The site on the bacterial Death on curing protein posed a problem of mixed chemistry. Its helices presented a nonpolar patch of leucine, methionine and proline, bordered by charged glutamates and arginines. A binder had to cover the greasy surface while leaving those charges either solvated or suitably paired.

The target sequence was: MIVWIEKPLVLMLHDRQIAEHGGAAGVRDDNLLQSALARPQQLYAYGDPPPDLADLAASLCYGIARNHAFVDGNKRSAIVSCETFIELNGAHLQAGDTEIFPVILALAEGQLSEAEFAAWLRAHLTLDTTSGVQEPPARYRKTAARPKTRRRKTQSLR

The starting design, a 90-residue helical minibinder, was: SFEEEIPKVLELSKNALELRLFILDLYIGHFANEALGPDGEKAKRLKAEARNAKSIEEMIETMRKLIEVADEKTKKILESIIERLEKDAQ

Predicted structure:
């Protein structure tokens, strides 16, 4: 079952990117934002063959990066929304910001297709081997913390 | 809506401390800006506390400070978040 990222969380992710990296905050076109968020849900509902998590994350990222629903920070918002969506669905993107940012730039500029981006994501995803609270983990042996892709400060293209 | 999304996100992040801290930092930043303005000195201080928090307990402490200055709607949301976090700790 897929956990969808919704508008409230995306708006907060966007605000964080603006606060940390500059630019004008806010939604330029709410219909384009809603369209971007609906994209992966429509792919999930109607896609043939059925999409996997990489396909869905790529669809979300493509919509945010290319629809230009925000005044600024569309690419950065796409990155963090994509990463957050993957983690909420029990996977991790094993790529640092210096690796993913050129790929998102190529996607936004039309030099990389959505399908090629999905393949790139699929090659860099790992599944979370830790389940819920009912499976008491090696809670102090194996993983005290998740991979450090979160809260990472990286140089931004702007 | 916020009231519907927050419980889902908190439930799905409950076994991922770094993800949960990240999400709570986002919520505190959002509500601090709304209650105090993004450039207010107290808003900046609360946001810095959340950004530097290393535990759920520190996040709860920061949210209680924010409750003292939030409007009634935001206060109820923050209280609901704290209640869930405290329940999860049991």
């Amino acid at each position: 079952m897929i956990v969808w990222i919704e508008k409230p969380l995306v708006l907060m992710l966007h605000d964080r990117q603006i606060a940390e990296h500059g630019g004008a905050a806010g939604v330029r076109d709410d219909n384009l934002l809603q369209s971007a968020l609906a994209r992966p849900q429509q792919l999930y509902a109607y896609g043939d063959p059925p999409p996997d998590l990489a396909d869905l994350a790529a669809s979300l990222c493509y919509g945010i990066a290319r629809n230009h629903a925000f005044v600024d920070g569309n690419k950065r918002s796409a990155i963090v929304s994509c990463e957050t969506f993957i983690e909420l669905n029990g996977a991790h993107l094993q790529a640092g910001d210096t690796e993913i940012f050129p790929v998102i730039l190529a996607l936004a500029e039309g030099q990389l297709s959505e399908a090629e981006f999905a393949a790139w994501l699929r090659a860099h995803l790992t599944l979370d081997t830790t389940s819920g609270v009912q499976e008491p983990p090696a809670r102090y042996r194996k993983t005290a913390a998740r991979p450090k892709t979160r809260r990472r400060k990286t140089q931004s293209l702007r | 809506s916020f009231e519907e999304e927050i419980p889902k996100v908190l439930e799905l992040s409950k076994n991922a401390l770094e993800l949960r801290l990240f999400i709570l930092d986002l919520y505190i930043g959002h509500f601090a800006n709304e209650a105090l303005g993004p450039d207010g000195e107290k808003a900046k201080r609360l946001k810095a506390e959340a950004r530097n928090a290393k535990s759920i307990e520190e996040m709860i402490e920061t949210m209680r400070k924010l409750i003292e200055v939030a409007d009634e709607k935001t206060k109820k949301i923050l209280e609901s978040i704290i209640e869930r976090l405290e329940k999860d700790a049991q």

All structures and changes in binding described here came from computation, not experiment.

In the starting model, the binder's first helix placed Phe2 against target Pro8 and Met12, while binder Glu5 hydrogen-bonded to the target backbone and binder Lys8 paired with target Glu6. The second helix laid Leu19 on target Glu87 and Leu88, and spread Phe22, Leu26, Tyr27 and His30 over the patch formed by target Met12 and Leu13. Binder Asp25 and Arg51 formed salt bridges with target Arg16 and Glu20, respectively. This design was the first template, the best design so far against which each variant was compared. All replacements were in the binder.

Aspartate in place of Glu18, together with serine in place of Asp25, was predicted to be neutral for binding. The shorter Asp18 lost the contact with target Ala145, and Ser25 met target Arg16 with a hydrogen bond instead of a salt bridge. The pose shifted, and binder Glu5 lost its hydrogen bond to the backbone of target Glu6. A neutral polar partner apparently sufficed for the arginine, but the template was unchanged.

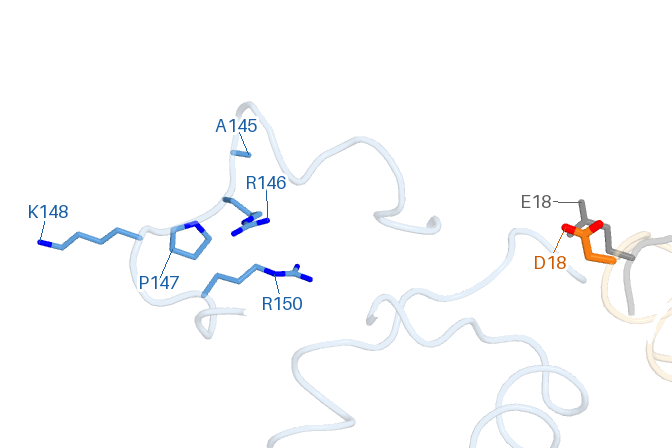
Aspartate in place of Glu18 is shown near target Ala145, Arg146 and Pro147, with the old side chain gray, the new one orange and target residues blue. In every panel, a dashed line is a polar contact in that particular model; the description keeps to bonds found in a majority of the models.

The variant with phenylalanine in place of Leu26 was expected to bind more weakly than the template. Leu26 had nestled among target Met12, Leu13 and Arg16, whereas the variant could not be placed reliably. The rigid ring was probably too bulky for that space, and leucine was kept.

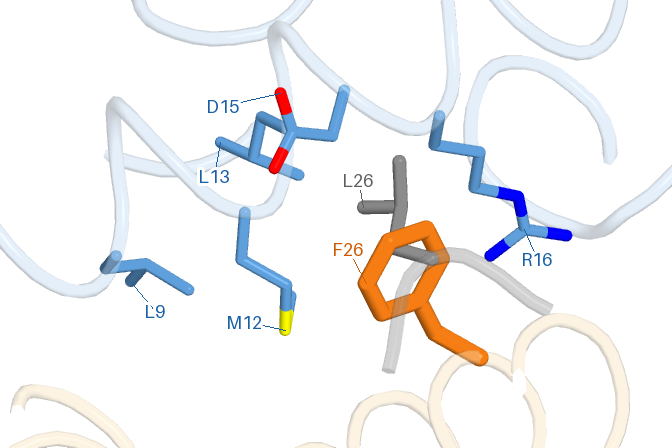
Phenylalanine in place of Leu26 is shown with target Met12, Leu13 and Arg16.

Leucine in place of both Phe2 and Ala16 seemed to enhance the computed affinity. Leu2 covered target Pro8 and Met12 as the ring had, and Leu16, in the loop after the first helix, grazed target Glu87 where alanine had made no lasting contact. The pose shifted, separating binder Glu5 from target Pro8 and breaking the salt bridge from binder Lys8 to target Glu6. These contacts did not readily explain the gain, and neither replacement could be credited alone. Both entered the template.

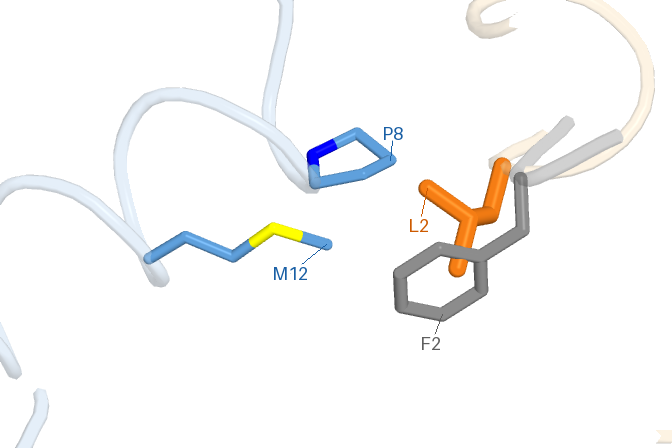
Leucine in place of Phe2 is shown with target Pro8 and Met12.

With glycine in place of Leu12 and glutamine in place of Glu18, predicted affinity was greatly improved. Leu12 had rested on target Val3, while Gly12 only skimmed target Val3, Glu87 and Leu88. Glu18 lay against target Tyr140 in the template, and Gln18 extended this contact to target Pro136. Binder Glu5 also returned to target Pro8. Removing a side chain may have let the first helix settle, or the neutral amide may have packed more easily, but the two effects were not separated. Both replacements were carried forward.

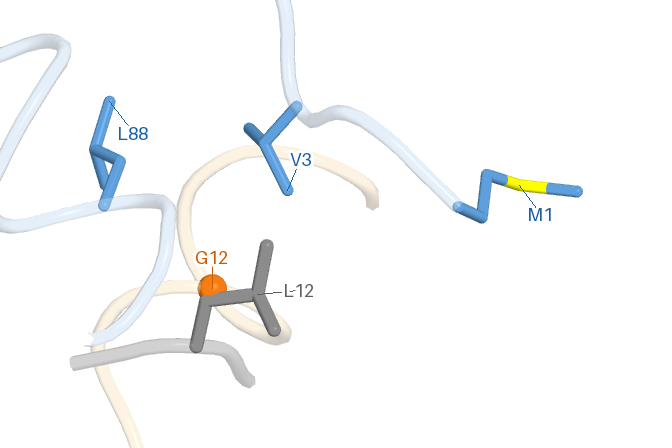
Glycine in place of Leu12 is shown with target Met1, Val3 and Leu88.

Isoleucine in place of Leu19, combined with glutamate in place of Ile23, was predicted to hurt binding severely. Leu19 had lain against target Glu87, Leu88 and Tyr140, and Ile23 had lightly touched target Leu9 and Thr84. No dependable model of the new complex emerged. Branching nearer the backbone could have spoiled the fit at position 19, and a charge at position 23 could have been costly to bury. Neither was retained.

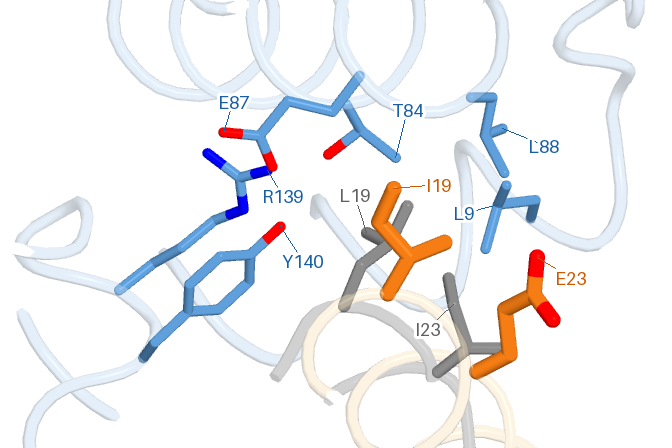
Isoleucine in place of Leu19 and glutamate in place of Ile23 are overlaid on the template's pose near target Leu9, Thr84, Glu87, Leu88 and Tyr140.

The variant carrying glycine in place of Asp25 and lysine in place of Arg51 was expected to bind far more weakly than the template. Asp25 had paired with target Arg16, while Arg51, on the third helix, had lain against that same arginine, paired with target Glu20 and made a backbone hydrogen bond with target Lys142. The variant's placement was uncertain, and it was set aside. Unlike the earlier serine, glycine offered the arginine no side-chain partner and may have loosened the second helix, although the lysine could also have contributed.

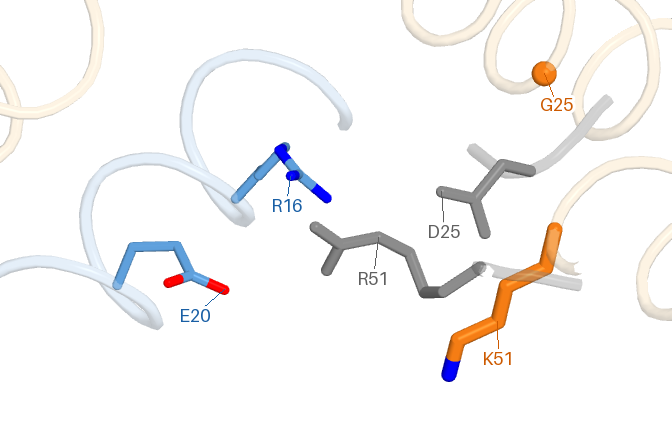
Lysine in place of Arg51 and glycine in place of Asp25 are shown with target Arg16 and Glu20.

Valine in place of Ser13 appeared to diminish modelled affinity sharply. Ser13, on the first helix, had made only glancing contact with target Leu88, and the variant found no convincing binding orientation. So slight a contact did not explain the loss, though a branched nonpolar side chain may have crowded the interface or the binder's own fold. Serine stayed.

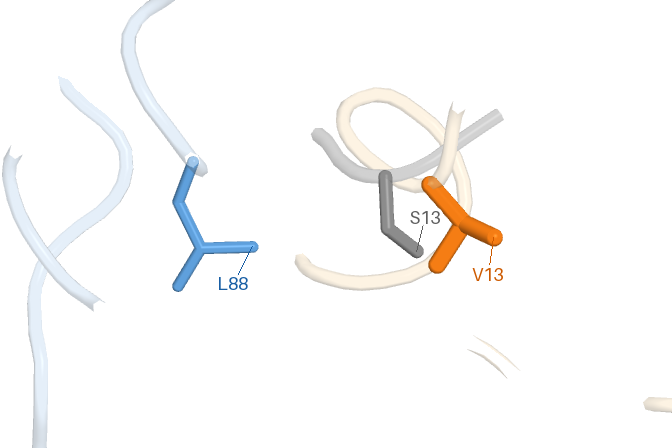
Valine in place of Ser13 is overlaid on the template's pose beside target Leu88.

For tyrosine in place of His30, predicted affinity was essentially unaltered. Both rings rested on target Met12, suggesting that either aromatic face could serve the methionine and that the hydroxyl added little. The template kept histidine.

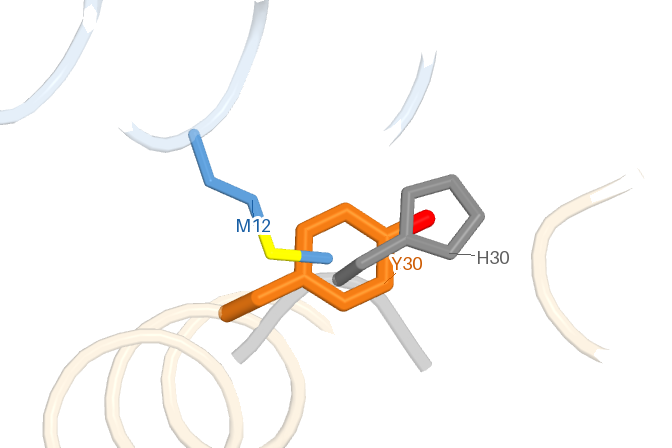
Tyrosine in place of His30 is shown with target Met12.

Proline in place of Leu2 was computed to hurt binding badly. Leucine, like phenylalanine before it, had covered target Pro8 and Met12, but the proline variant could not be positioned with confidence. Proline probably lacked the reach of those side chains, and its constrained backbone may have altered the start of the helix. Leu2 was retained.

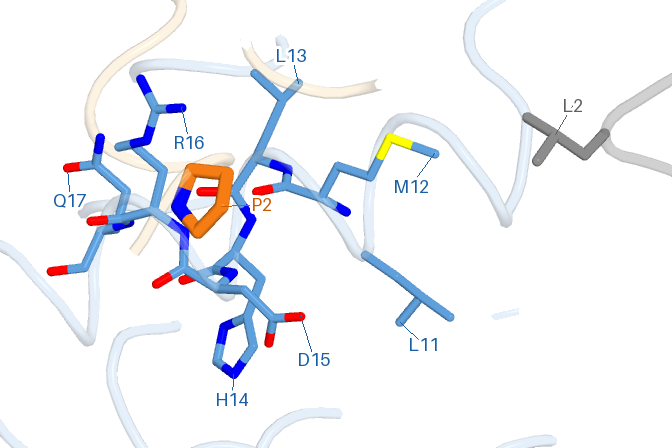
Proline in place of Leu2 is overlaid on the template's pose, with target residues Leu11 through Gln17 drawn.

The variant with asparagine in place of Val9 and glutamate in place of Gln18 was expected to show much weaker binding than the template. Val9 had brushed target Val3, Leu9 and Leu88, and Gln18 had lain on target Pro136 and Tyr140. No trustworthy pose was obtained. A polar amide may have been ill suited to the nonpolar surroundings of position 9, while restoring the charge at position 18 may have undone part of the earlier gain. The pair was dropped.

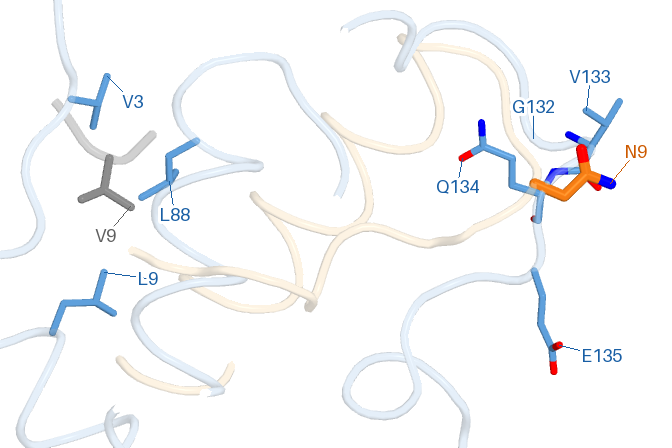
Asparagine in place of Val9 is overlaid on the template's pose near target Val3, Leu9 and Leu88.

Glutamate in place of Asp25, with tyrosine in place of Leu26, seemed to diminish predicted affinity greatly. Glu25 kept the salt bridge to target Arg16 and added one to target Lys142, but Tyr26 held only target Met12, giving up Leu13 and Arg16. As the pose shifted, binder Phe22 gained target Met12 and Arg16, and binder Leu19 exchanged target Glu87 for Thr84. Binder Leu2 and Glu5 lost their packing against target Met12 and Leu9, respectively. Together with the phenylalanine result, this suggested that a ring at position 26 disturbed the fit more than an extra salt bridge could repay. The template stood.

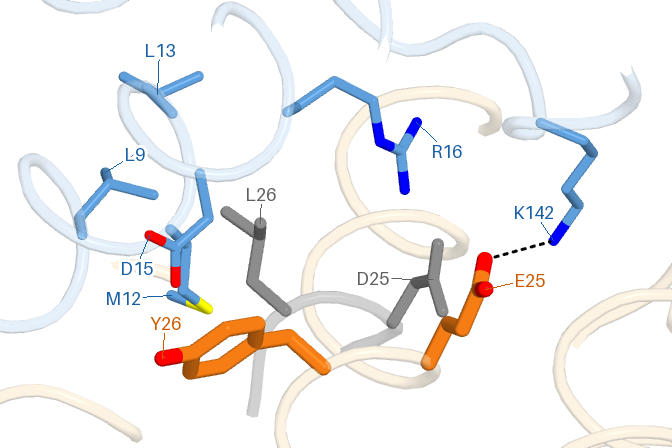
Tyrosine in place of Leu26 and glutamate in place of Asp25 are shown with target Met12, Leu13, Arg16 and Lys142.

With asparagine in place of Leu16, computed affinity was improved. In the template, leucine had simply leaned on target Glu87, whereas asparagine hydrogen-bonded to it. An amide donor was plausibly a better neighbor for this acidic residue than a hydrocarbon, and Asn16 joined the template.

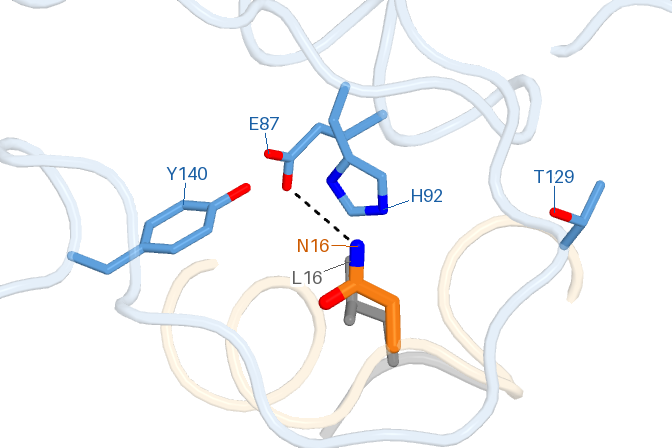
Asparagine in place of Leu16 is shown with target Glu87, His92 and Tyr140.

Methionine in place of Ser1 and aspartate in place of Arg51 were together predicted to be neutral for binding. Either residue at position 1 only just reached target Pro8. Arg51 had paired with target Glu20 while sitting beside the like charge of target Arg16. Asp51 paired with that arginine instead and made a backbone hydrogen bond with target Lys142. One salt bridge apparently substituted for another, and neither replacement was adopted.

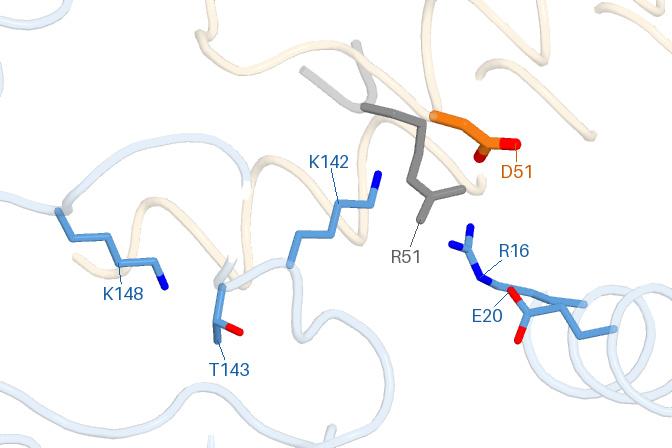
Aspartate in place of Arg51 is shown with target Arg16, Glu20 and Lys142.

The variant with aspartate in place of Gln18 was expected to bind on par with the template. Asp18 kept the contact with target Pro136 but lost that with target Tyr140, implying that neither this contact nor a neutral side chain was essential. Glutamine remained.

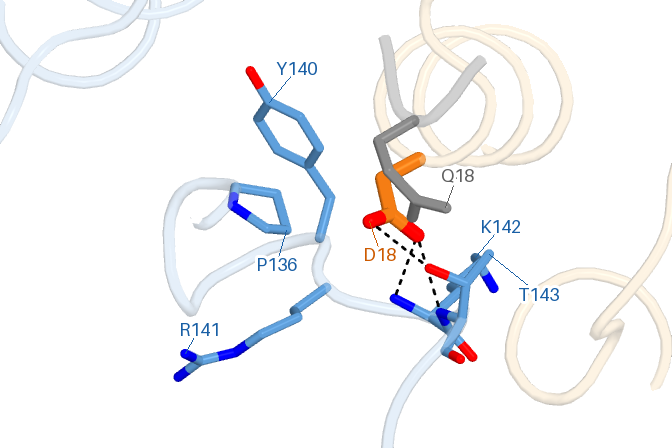
Aspartate in place of Gln18 is shown with target Pro136 and Tyr140.

Isoleucine in place of Gln18, with lysine in place of Arg51, seemed to leave modelled affinity intact. Ile18 covered target Pro136 and Tyr140 as glutamine had. Lys51 gave up the contacts with target Arg16 and Glu20 and made a backbone hydrogen bond with target Lys142. This tolerance pointed to Gly25 as the likelier cause of the earlier loss involving Lys51, although the backgrounds differed. The template was unchanged.

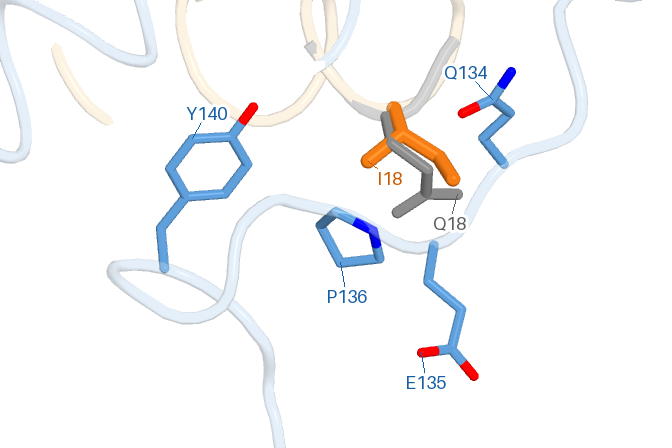
Isoleucine in place of Gln18 is shown with target Gln134, Glu135, Pro136 and Tyr140.

The best design overall carried leucine in place of Phe2, glycine in place of Leu12, asparagine in place of Ala16 and glutamine in place of Glu18. It was predicted to bind far better than the starting design, through a confidently modelled interface.

Its sequence was: SLEEEIPKVLEGSKNNLQLRLFILDLYIGHFANEALGPDGEKAKRLKAEARNAKSIEEMIETMRKLIEVADEKTKKILESIIERLEKDAQ

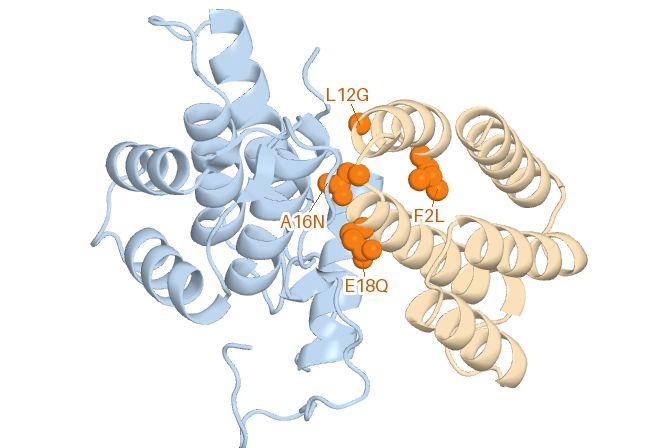
The final complex is shown with the target pale blue, the binder pale orange and the side chains that differ from the start as orange spheres.

Overall, the predictions favored a closely fitted nonpolar center. Binder Leu26 sat among target Met12, Leu13 and Arg16, flanked by binder Phe22, Tyr27 and either histidine or tyrosine at position 30. Binder Leu2 covered target Pro8 and Met12, and binder Leu19 lay on target Glu87, Leu88 and Tyr140. Around this center, they favored a hydrogen-bonding amide at position 16 for target Glu87 and an acidic or small polar residue at position 25 for target Arg16, with binder Glu5 and Lys8 engaging the region around target Glu6. Glycine at position 12 was favored in combination with Gln18, while positions 18 and 51 accepted varied chemistry. The predictions disfavored aromatic rings at position 26, proline at position 2 and valine at position 13. Less certainly, because each came with a second replacement, they also argued against glycine at position 25, isoleucine at position 19, and polar or charged side chains in place of binder Val9 and Ile23.